# Fitting a helical minibinder to a PSD13 N-terminal domain-containing protein

How can a small protein grip a surface that is partly charged and partly greasy? The site considered here, on a PSD13 N-terminal domain-containing protein from Hypocreales, combines acidic side chains, exposed tyrosines and a proline-rich loop. A binder must cover the nonpolar surfaces while paying for any water it strips from the polar ones.

Target sequence: MNVDSIPDFLAEQRNQAPEELQPLFLDFENFWERKLWHQLTDALVQFFNHADSARQRLCFYKVFILKFADKINQLKLVDLALKAATQCKDDQERLAFLQSVVKKVDKENSQDALVFVSVAVARVKLNLNELEDARKDLDAAERILDSFDSVETIVHAAFYDANASYYQAWPDPTPPPFPSFRVPV

Starting binder, 64 residues: LKKELYKKFNEIKRDFEEKAFKVGGDKDLKREVIKEYRKDMRKLFSDFPEKWYKKYKEKKDDDD

The structures are computed rather than measured, and every change in binding reflects how a predictive model rates the mutant's interface.

The binder presents two helices. The first runs from the target's Gln168 past Ala164 to Thr153. The second returns from Val151 across Tyr160 and Tyr167 to the proline-rich loop. Each mutant is made from the running best and compared with it.

## 1. Tyrosine 56 to tryptophan

Changing tyrosine 56 to tryptophan is predicted to improve binding. Near the end of the second helix, Tyr56 lies against the target's Pro173 and Pro175, and Trp56 keeps the same partners. Proline rings stack well on aromatic faces, so the broader indole may simply cover them better. This mutant becomes the running best.

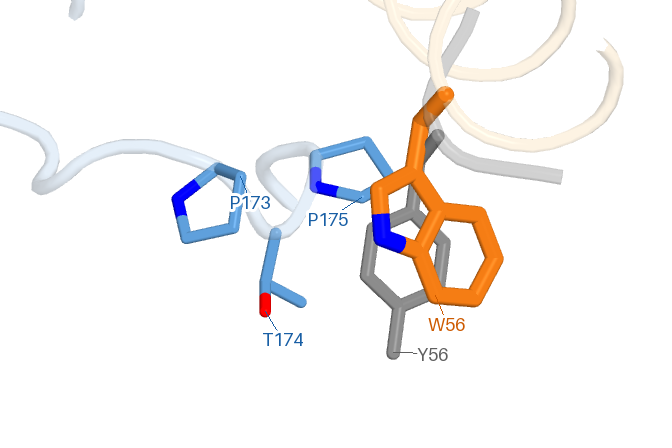
Tyrosine 56 (gray) to tryptophan (orange), with the target's Pro173, Thr174 and Pro175 in blue. Here and below, any dashes link polar atoms that lie close in one sampled model; only those that persist from model to model count as bonds in the text.

## 2. Tyrosine 6 to tryptophan and alanine 20 to valine

With tyrosine 6 changed to tryptophan and alanine 20 to valine, the binder is predicted to bind better. Both lie in the first helix. Trp6 gives up tyrosine's hydrogen bond to the backbone of the target's Ala164 but still covers Ala164 and Gln168. Val20 settles against the target's Thr153, which alanine only grazes. Extra nonpolar coverage is a plausible cause, though neither edit can be credited alone. Both are carried forward.

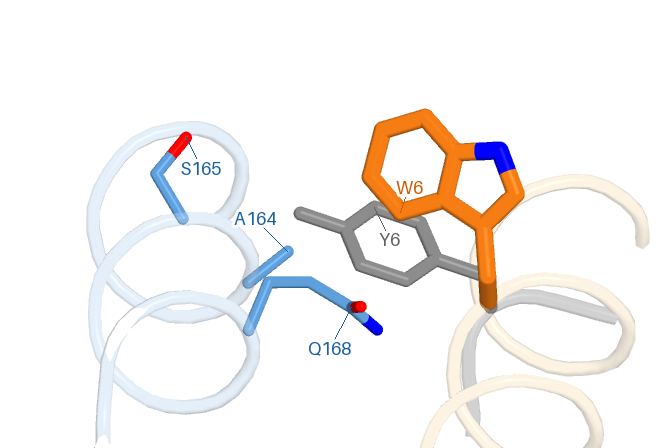
Tyrosine 6 to tryptophan, beside the target's Ala164, Ser165 and Gln168.

## 3. Isoleucine 34 to valine and glutamate 50 to alanine

The pairing of isoleucine 34 to valine and glutamate 50 to alanine ranks lower. In the second helix, Ile34 spans the target's Val151, Thr153 and His156, whereas valine, a carbon shorter, misses Thr153. Ala50 loses glutamate's salt bridge to the target's Arg182 and most of its contact with Phe178. Either loss could be responsible, and neither edit is kept.

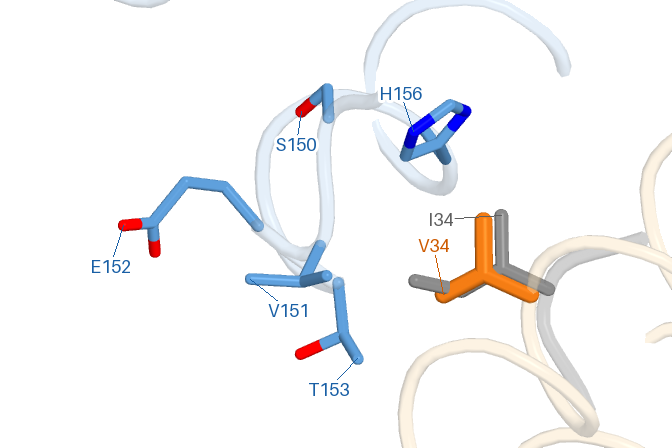
Isoleucine 34 to valine, near the target's Val151, Thr153 and His156.

## 4. Arginine 42 to histidine

Arginine 42 to histidine is predicted to be tolerated, ranking about level. From the middle of the second helix, Arg42 forms salt bridges with the target's Glu142 and Asp146 and leans on Phe181. Histidine loses the bridges but keeps Phe181, and it touches and hydrogen-bonds to the target's Tyr160. The binder's Arg38 meanwhile pairs with Glu142, which may help compensate. The running best is unchanged.

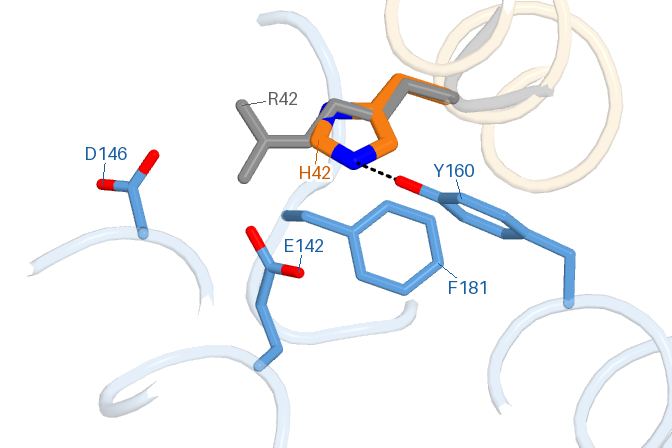
Arginine 42 to histidine, among the target's Glu142, Asp146, Tyr160 and Phe181.

## 5. Leucine 5 to phenylalanine

The calculation disfavors leucine 5 to phenylalanine. Leu5, early in the first helix, only brushes the target's Tyr167 and Gln168. The larger ring reaches Ala164, but neighboring contacts rearrange, and the backbone of the binder's Lys2 loses its hydrogen bond to Gln168. Added bulk may unsettle this end of the helix, so the new contact need not be a net gain. Leucine stays.

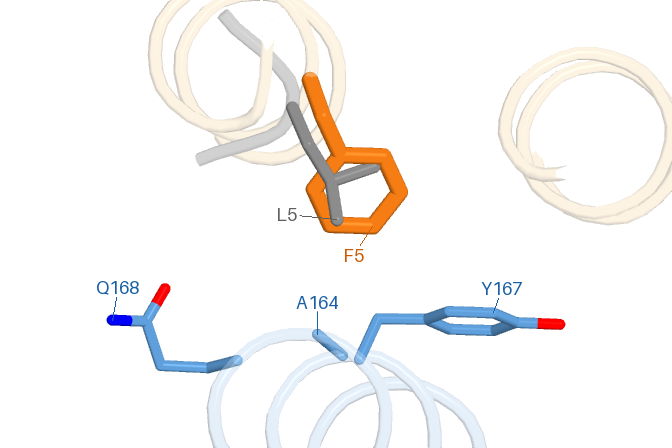
Leucine 5 to phenylalanine, with the target's Ala164, Tyr167 and Gln168.

## 6. Arginine 31 to glutamate

Turning arginine 31 into glutamate is predicted to be severely damaging. Early in the second helix, Arg31 rests against the target's Asp149 and Val151 and forms a salt bridge with the aspartate. The mutant cannot be placed on the target with confidence, so its contacts are unknown. Repulsion between glutamate and Asp149 is a reasonable inference. Arginine is retained.

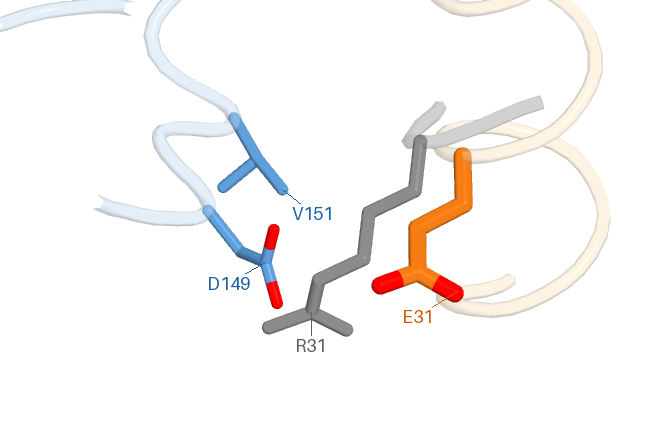
Arginine 31 to glutamate, shown with the target's Asp149 and Val151.

## 7. Tryptophan 56 to tyrosine

Returning tryptophan 56 to tyrosine is predicted to impair binding. In the running best, Trp56 sits against the target's Pro175, while the restored tyrosine finds no consistent partner. The binder's nearby Trp52 also loses touch with the target's Pro171. This agrees with the first mutant and suggests that the larger ring holds the loop more securely. Tryptophan remains.

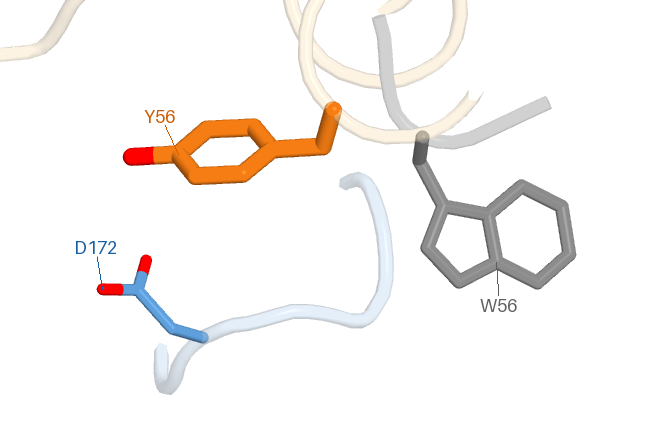
Tryptophan 56 to tyrosine near the target's Asp172, with the old binder superimposed on the new pose.

## 8. Lysine 2 to serine

With lysine 2 changed to serine, the binder is predicted to bind much worse. At the tip of the first helix, Lys2 lies along the target's Gln168 and hydrogen-bonds to the backbone of Gln168 and Trp170. Its own backbone also bonds to Gln168. Serine makes no lasting contact, and the binder's Glu50 and Trp52 lose contacts too. Lysine's long reach and terminal amino group probably tether this end of the interface, and it stays.

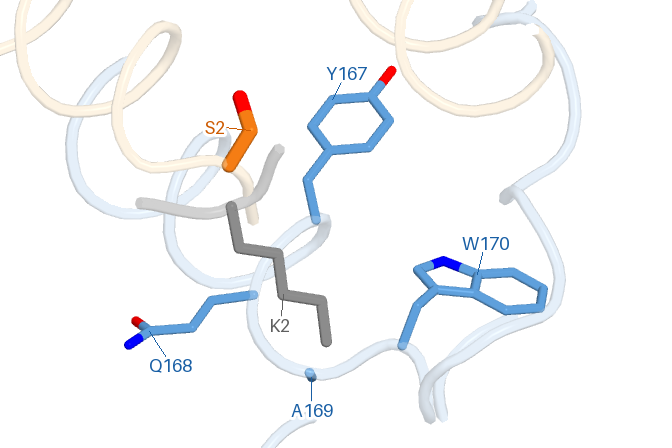
Lysine 2 to serine, beside the target's Tyr167, Gln168, Ala169 and Trp170.

## 9. Valine 20 to alanine and lysine 30 to arginine

Together, valine 20 to alanine and lysine 30 to arginine are disfavored by the calculation. Ala20 largely withdraws from the target's Thr153. On the second helix, Lys30 lies across the target's Val151 and Thr153, and arginine trades that packing for a hydrogen bond to the Val151 backbone. Both edits uncover the same patch, which may explain the result, but their effects cannot be separated. Both are dropped.

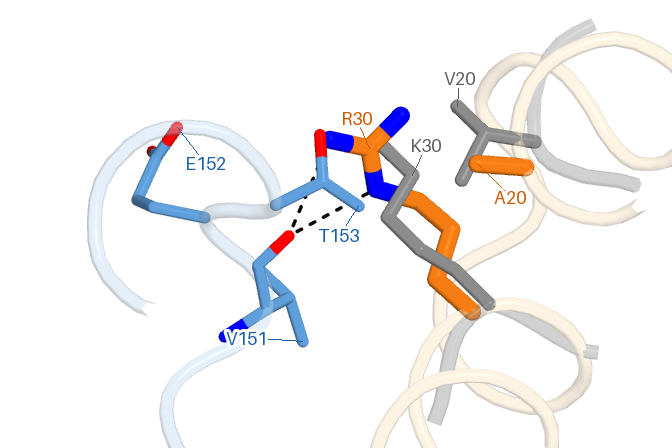
Valine 20 to alanine and lysine 30 to arginine, around the target's Val151, Glu152 and Thr153.

## 10. Arginine 42 to isoleucine

Arginine 42 to isoleucine ranks lower. The salt bridges to the target's Glu142 and Asp146 disappear, as does the contact with Phe181, leaving only a glancing touch on Tyr160. Unlike histidine, isoleucine cannot offer a hydrogen bond in exchange, which may be why it fares less well. Arg42 is kept.

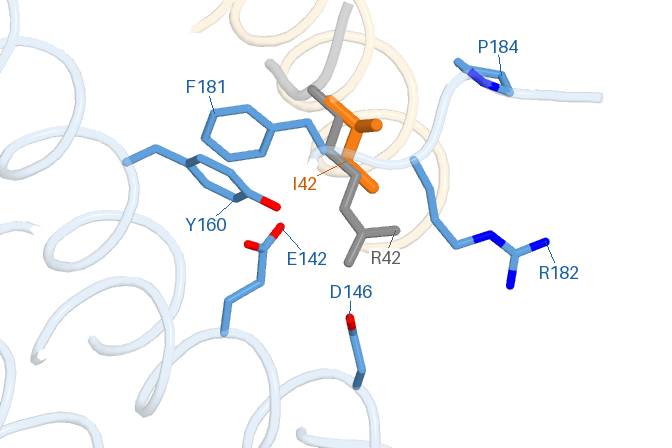
Arginine 42 to isoleucine, near the target's Glu142, Asp146, Tyr160 and Phe181.

## 11. Phenylalanine 9 to leucine

Replacing phenylalanine 9 with leucine is predicted to impair binding. From the first helix, Phe9 covers the target's Tyr160, Asp161 and Ala164. Leucine hardly reaches them, and the binder's Trp6 slips off the target's Gln168. Hydrophobic character alone seems insufficient where a broad, flat ring fills the space. The edit is discarded.

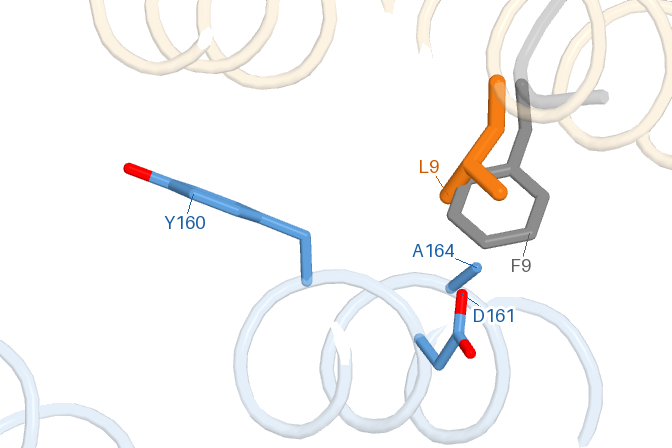
Phenylalanine 9 to leucine, facing the target's Tyr160, Asp161 and Ala164.

## 12. Isoleucine 34 to lysine

The edit of isoleucine 34 to lysine ranks far lower. Lysine loses the target's Val151 and His156 and only skims Thr153. The binder's Val20 and Lys30 also come away from this patch. A flexible, charged side chain is probably a poor substitute at the center of a packed cluster, and isoleucine stays.

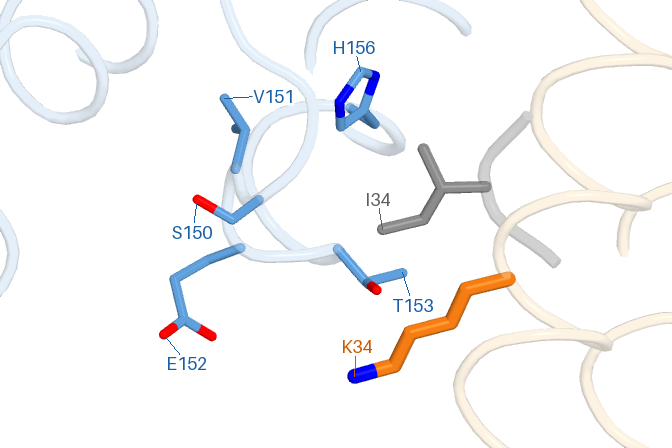
Isoleucine 34 to lysine, with the target's Val151, Thr153 and His156.

## 13. Isoleucine 34 to alanine

Trimming isoleucine 34 to alanine is predicted to be highly damaging. Alanine retains only the target's His156, and the binder's Lys30 again loses Val151 and Thr153. A new salt bridge from the binder's Lys35 to the target's Asp149 does not make up the difference. Since alanine adds no charge, lost nonpolar bulk appears costly in itself. The running best stands.

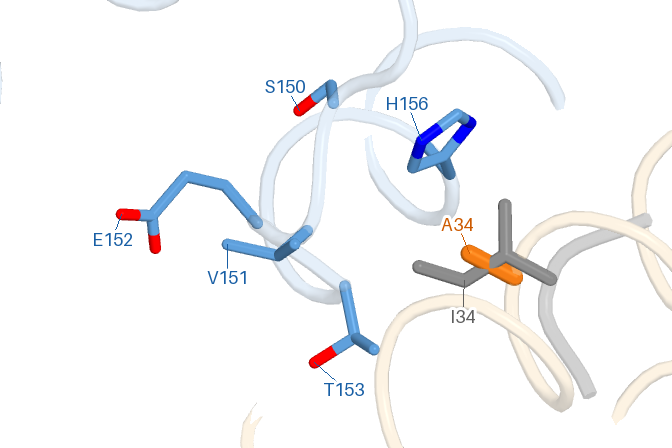
Isoleucine 34 to alanine, opposite the target's Val151, Thr153 and His156.

## 14. Proline 49 to valine

Proline 49 to valine is favored by the calculation. In the second helix, Pro49 meets the target's Tyr167 and Phe178. Valine keeps both and adds Pro176 and Pro179, while the binder's Tyr53 gains Phe178. The binder's Glu50 loses its contacts with Phe178 and Arg182, evidently an affordable price. Valine may fit the loop better, and it also restores a backbone NH that could steady the helix. This mutant becomes the running best.

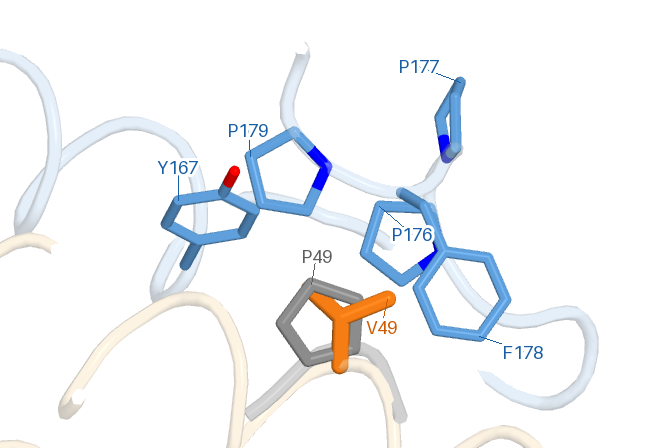
Proline 49 to valine, among the target's Tyr167, Pro176, Phe178 and Pro179.

## 15. Arginine 42 to phenylalanine

With arginine 42 changed to phenylalanine, the design is predicted to bind worse. The ring nestles against the target's Pro179, Phe181 and Val183 but leaves Glu142 and Asp146 without arginine's salt bridges. The binder's Val49 and Tyr53 also give up their new contacts with Pro179 and Phe178, respectively. As with isoleucine, a nonpolar side chain seems unable to repay the lost polar interactions. Arginine remains.

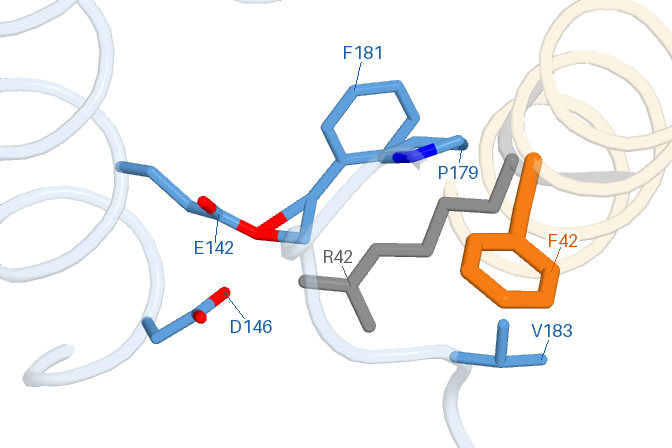
Arginine 42 to phenylalanine, with the target's Glu142, Asp146, Pro179, Phe181 and Val183.

## 16. Tyrosine 53 to glutamine

Tyrosine 53 to glutamine leaves predicted binding about the same. Late in the second helix, Tyr53 contacts the target's Pro175 and Phe178. Glutamine preserves both contacts and adds a hydrogen bond to the backbone of Pro176, perhaps offsetting the missing ring. With no clear gain, it is not carried forward.

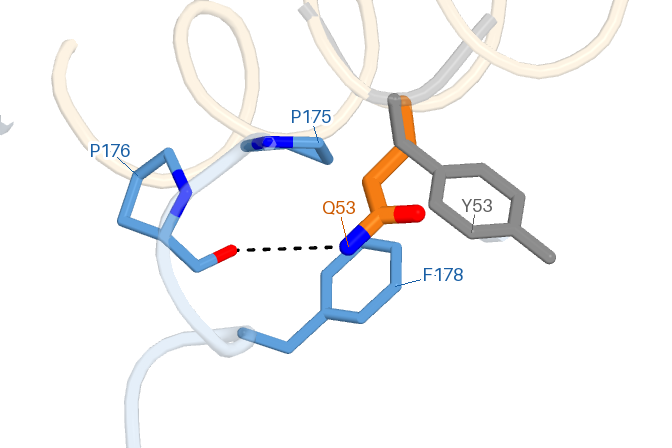
Tyrosine 53 to glutamine, alongside the target's Pro175, Pro176 and Phe178.

## 17. Arginine 42 to aspartate

Changing arginine 42 to aspartate is predicted to be tolerated, with no clear shift in rank. The salt bridges vanish, and a negative charge now sits close to the target's Glu142. Yet aspartate, like histidine, hydrogen-bonds to the target's Tyr160 and touches both Tyr160 and Phe181. The binder's Arg38 also gains a hydrogen bond to Tyr160. All the variants here fit the idea that a polar interaction matters more than a particular charge. Arg42 stays.

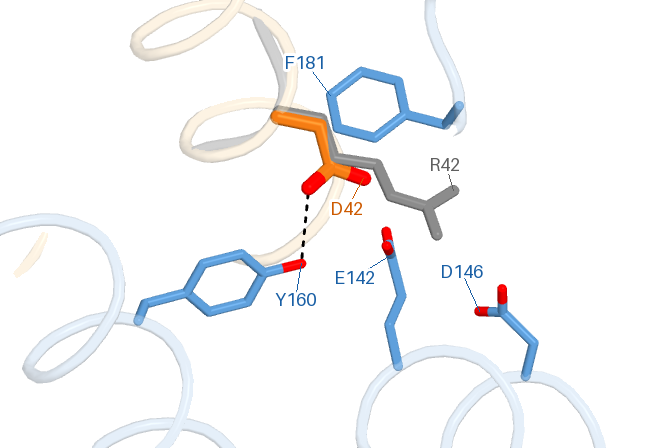
Arginine 42 to aspartate, near the target's Glu142, Asp146, Tyr160 and Phe181.

## The resulting design

Mutant 14 is the overall best. It ranks far higher than the starting binder, and its interface is predicted with confidence. It carries tyrosine 6 to tryptophan, alanine 20 to valine, proline 49 to valine and tyrosine 56 to tryptophan.

Final sequence: LKKELWKKFNEIKRDFEEKVFKVGGDKDLKREVIKEYRKDMRKLFSDFVEKWYKKWKEKKDDDD

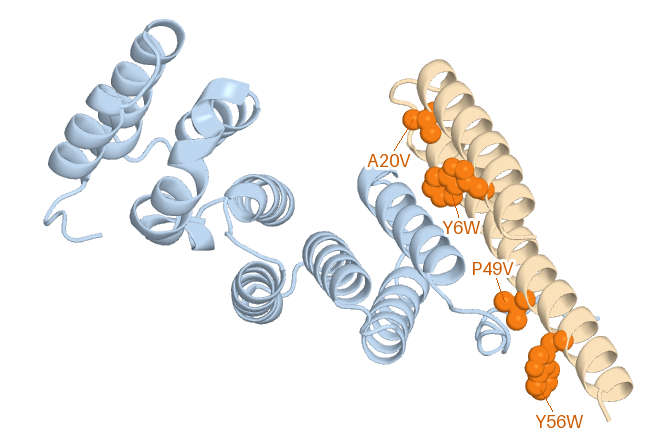
The final complex, with the target in pale blue, the binder in pale orange and the side chains that differ from the start as orange spheres.

## What this target wants from a binder

The predictions favor well-filled nonpolar contacts along the site. Binder position 34 needs isoleucine's bulk against the target's Val151, Thr153 and His156, and position 9 prefers phenylalanine over Tyr160 and Ala164. The proline-rich loop favors valine at 49 and tryptophan at 56, while 53 accepts tyrosine or glutamine. Trp6 and Val20 are favored as a pair. The binder's Tyr37, Phe45 and Trp52 also make broad modelled contacts, though they are untested.

Among polar positions, the calculation favors lysine at 2, reaching the target's backbone at Gln168 and Trp170, and arginine at 31, beside Asp149. Position 42 accepts arginine, histidine or aspartate, each of which finds a polar partner.

The predictions argue against shortening Lys2, Phe9, Ile34 or Trp56, enlarging Leu5 to phenylalanine, placing lysine at 34 or an acid at 31, and putting a purely nonpolar side chain at 42.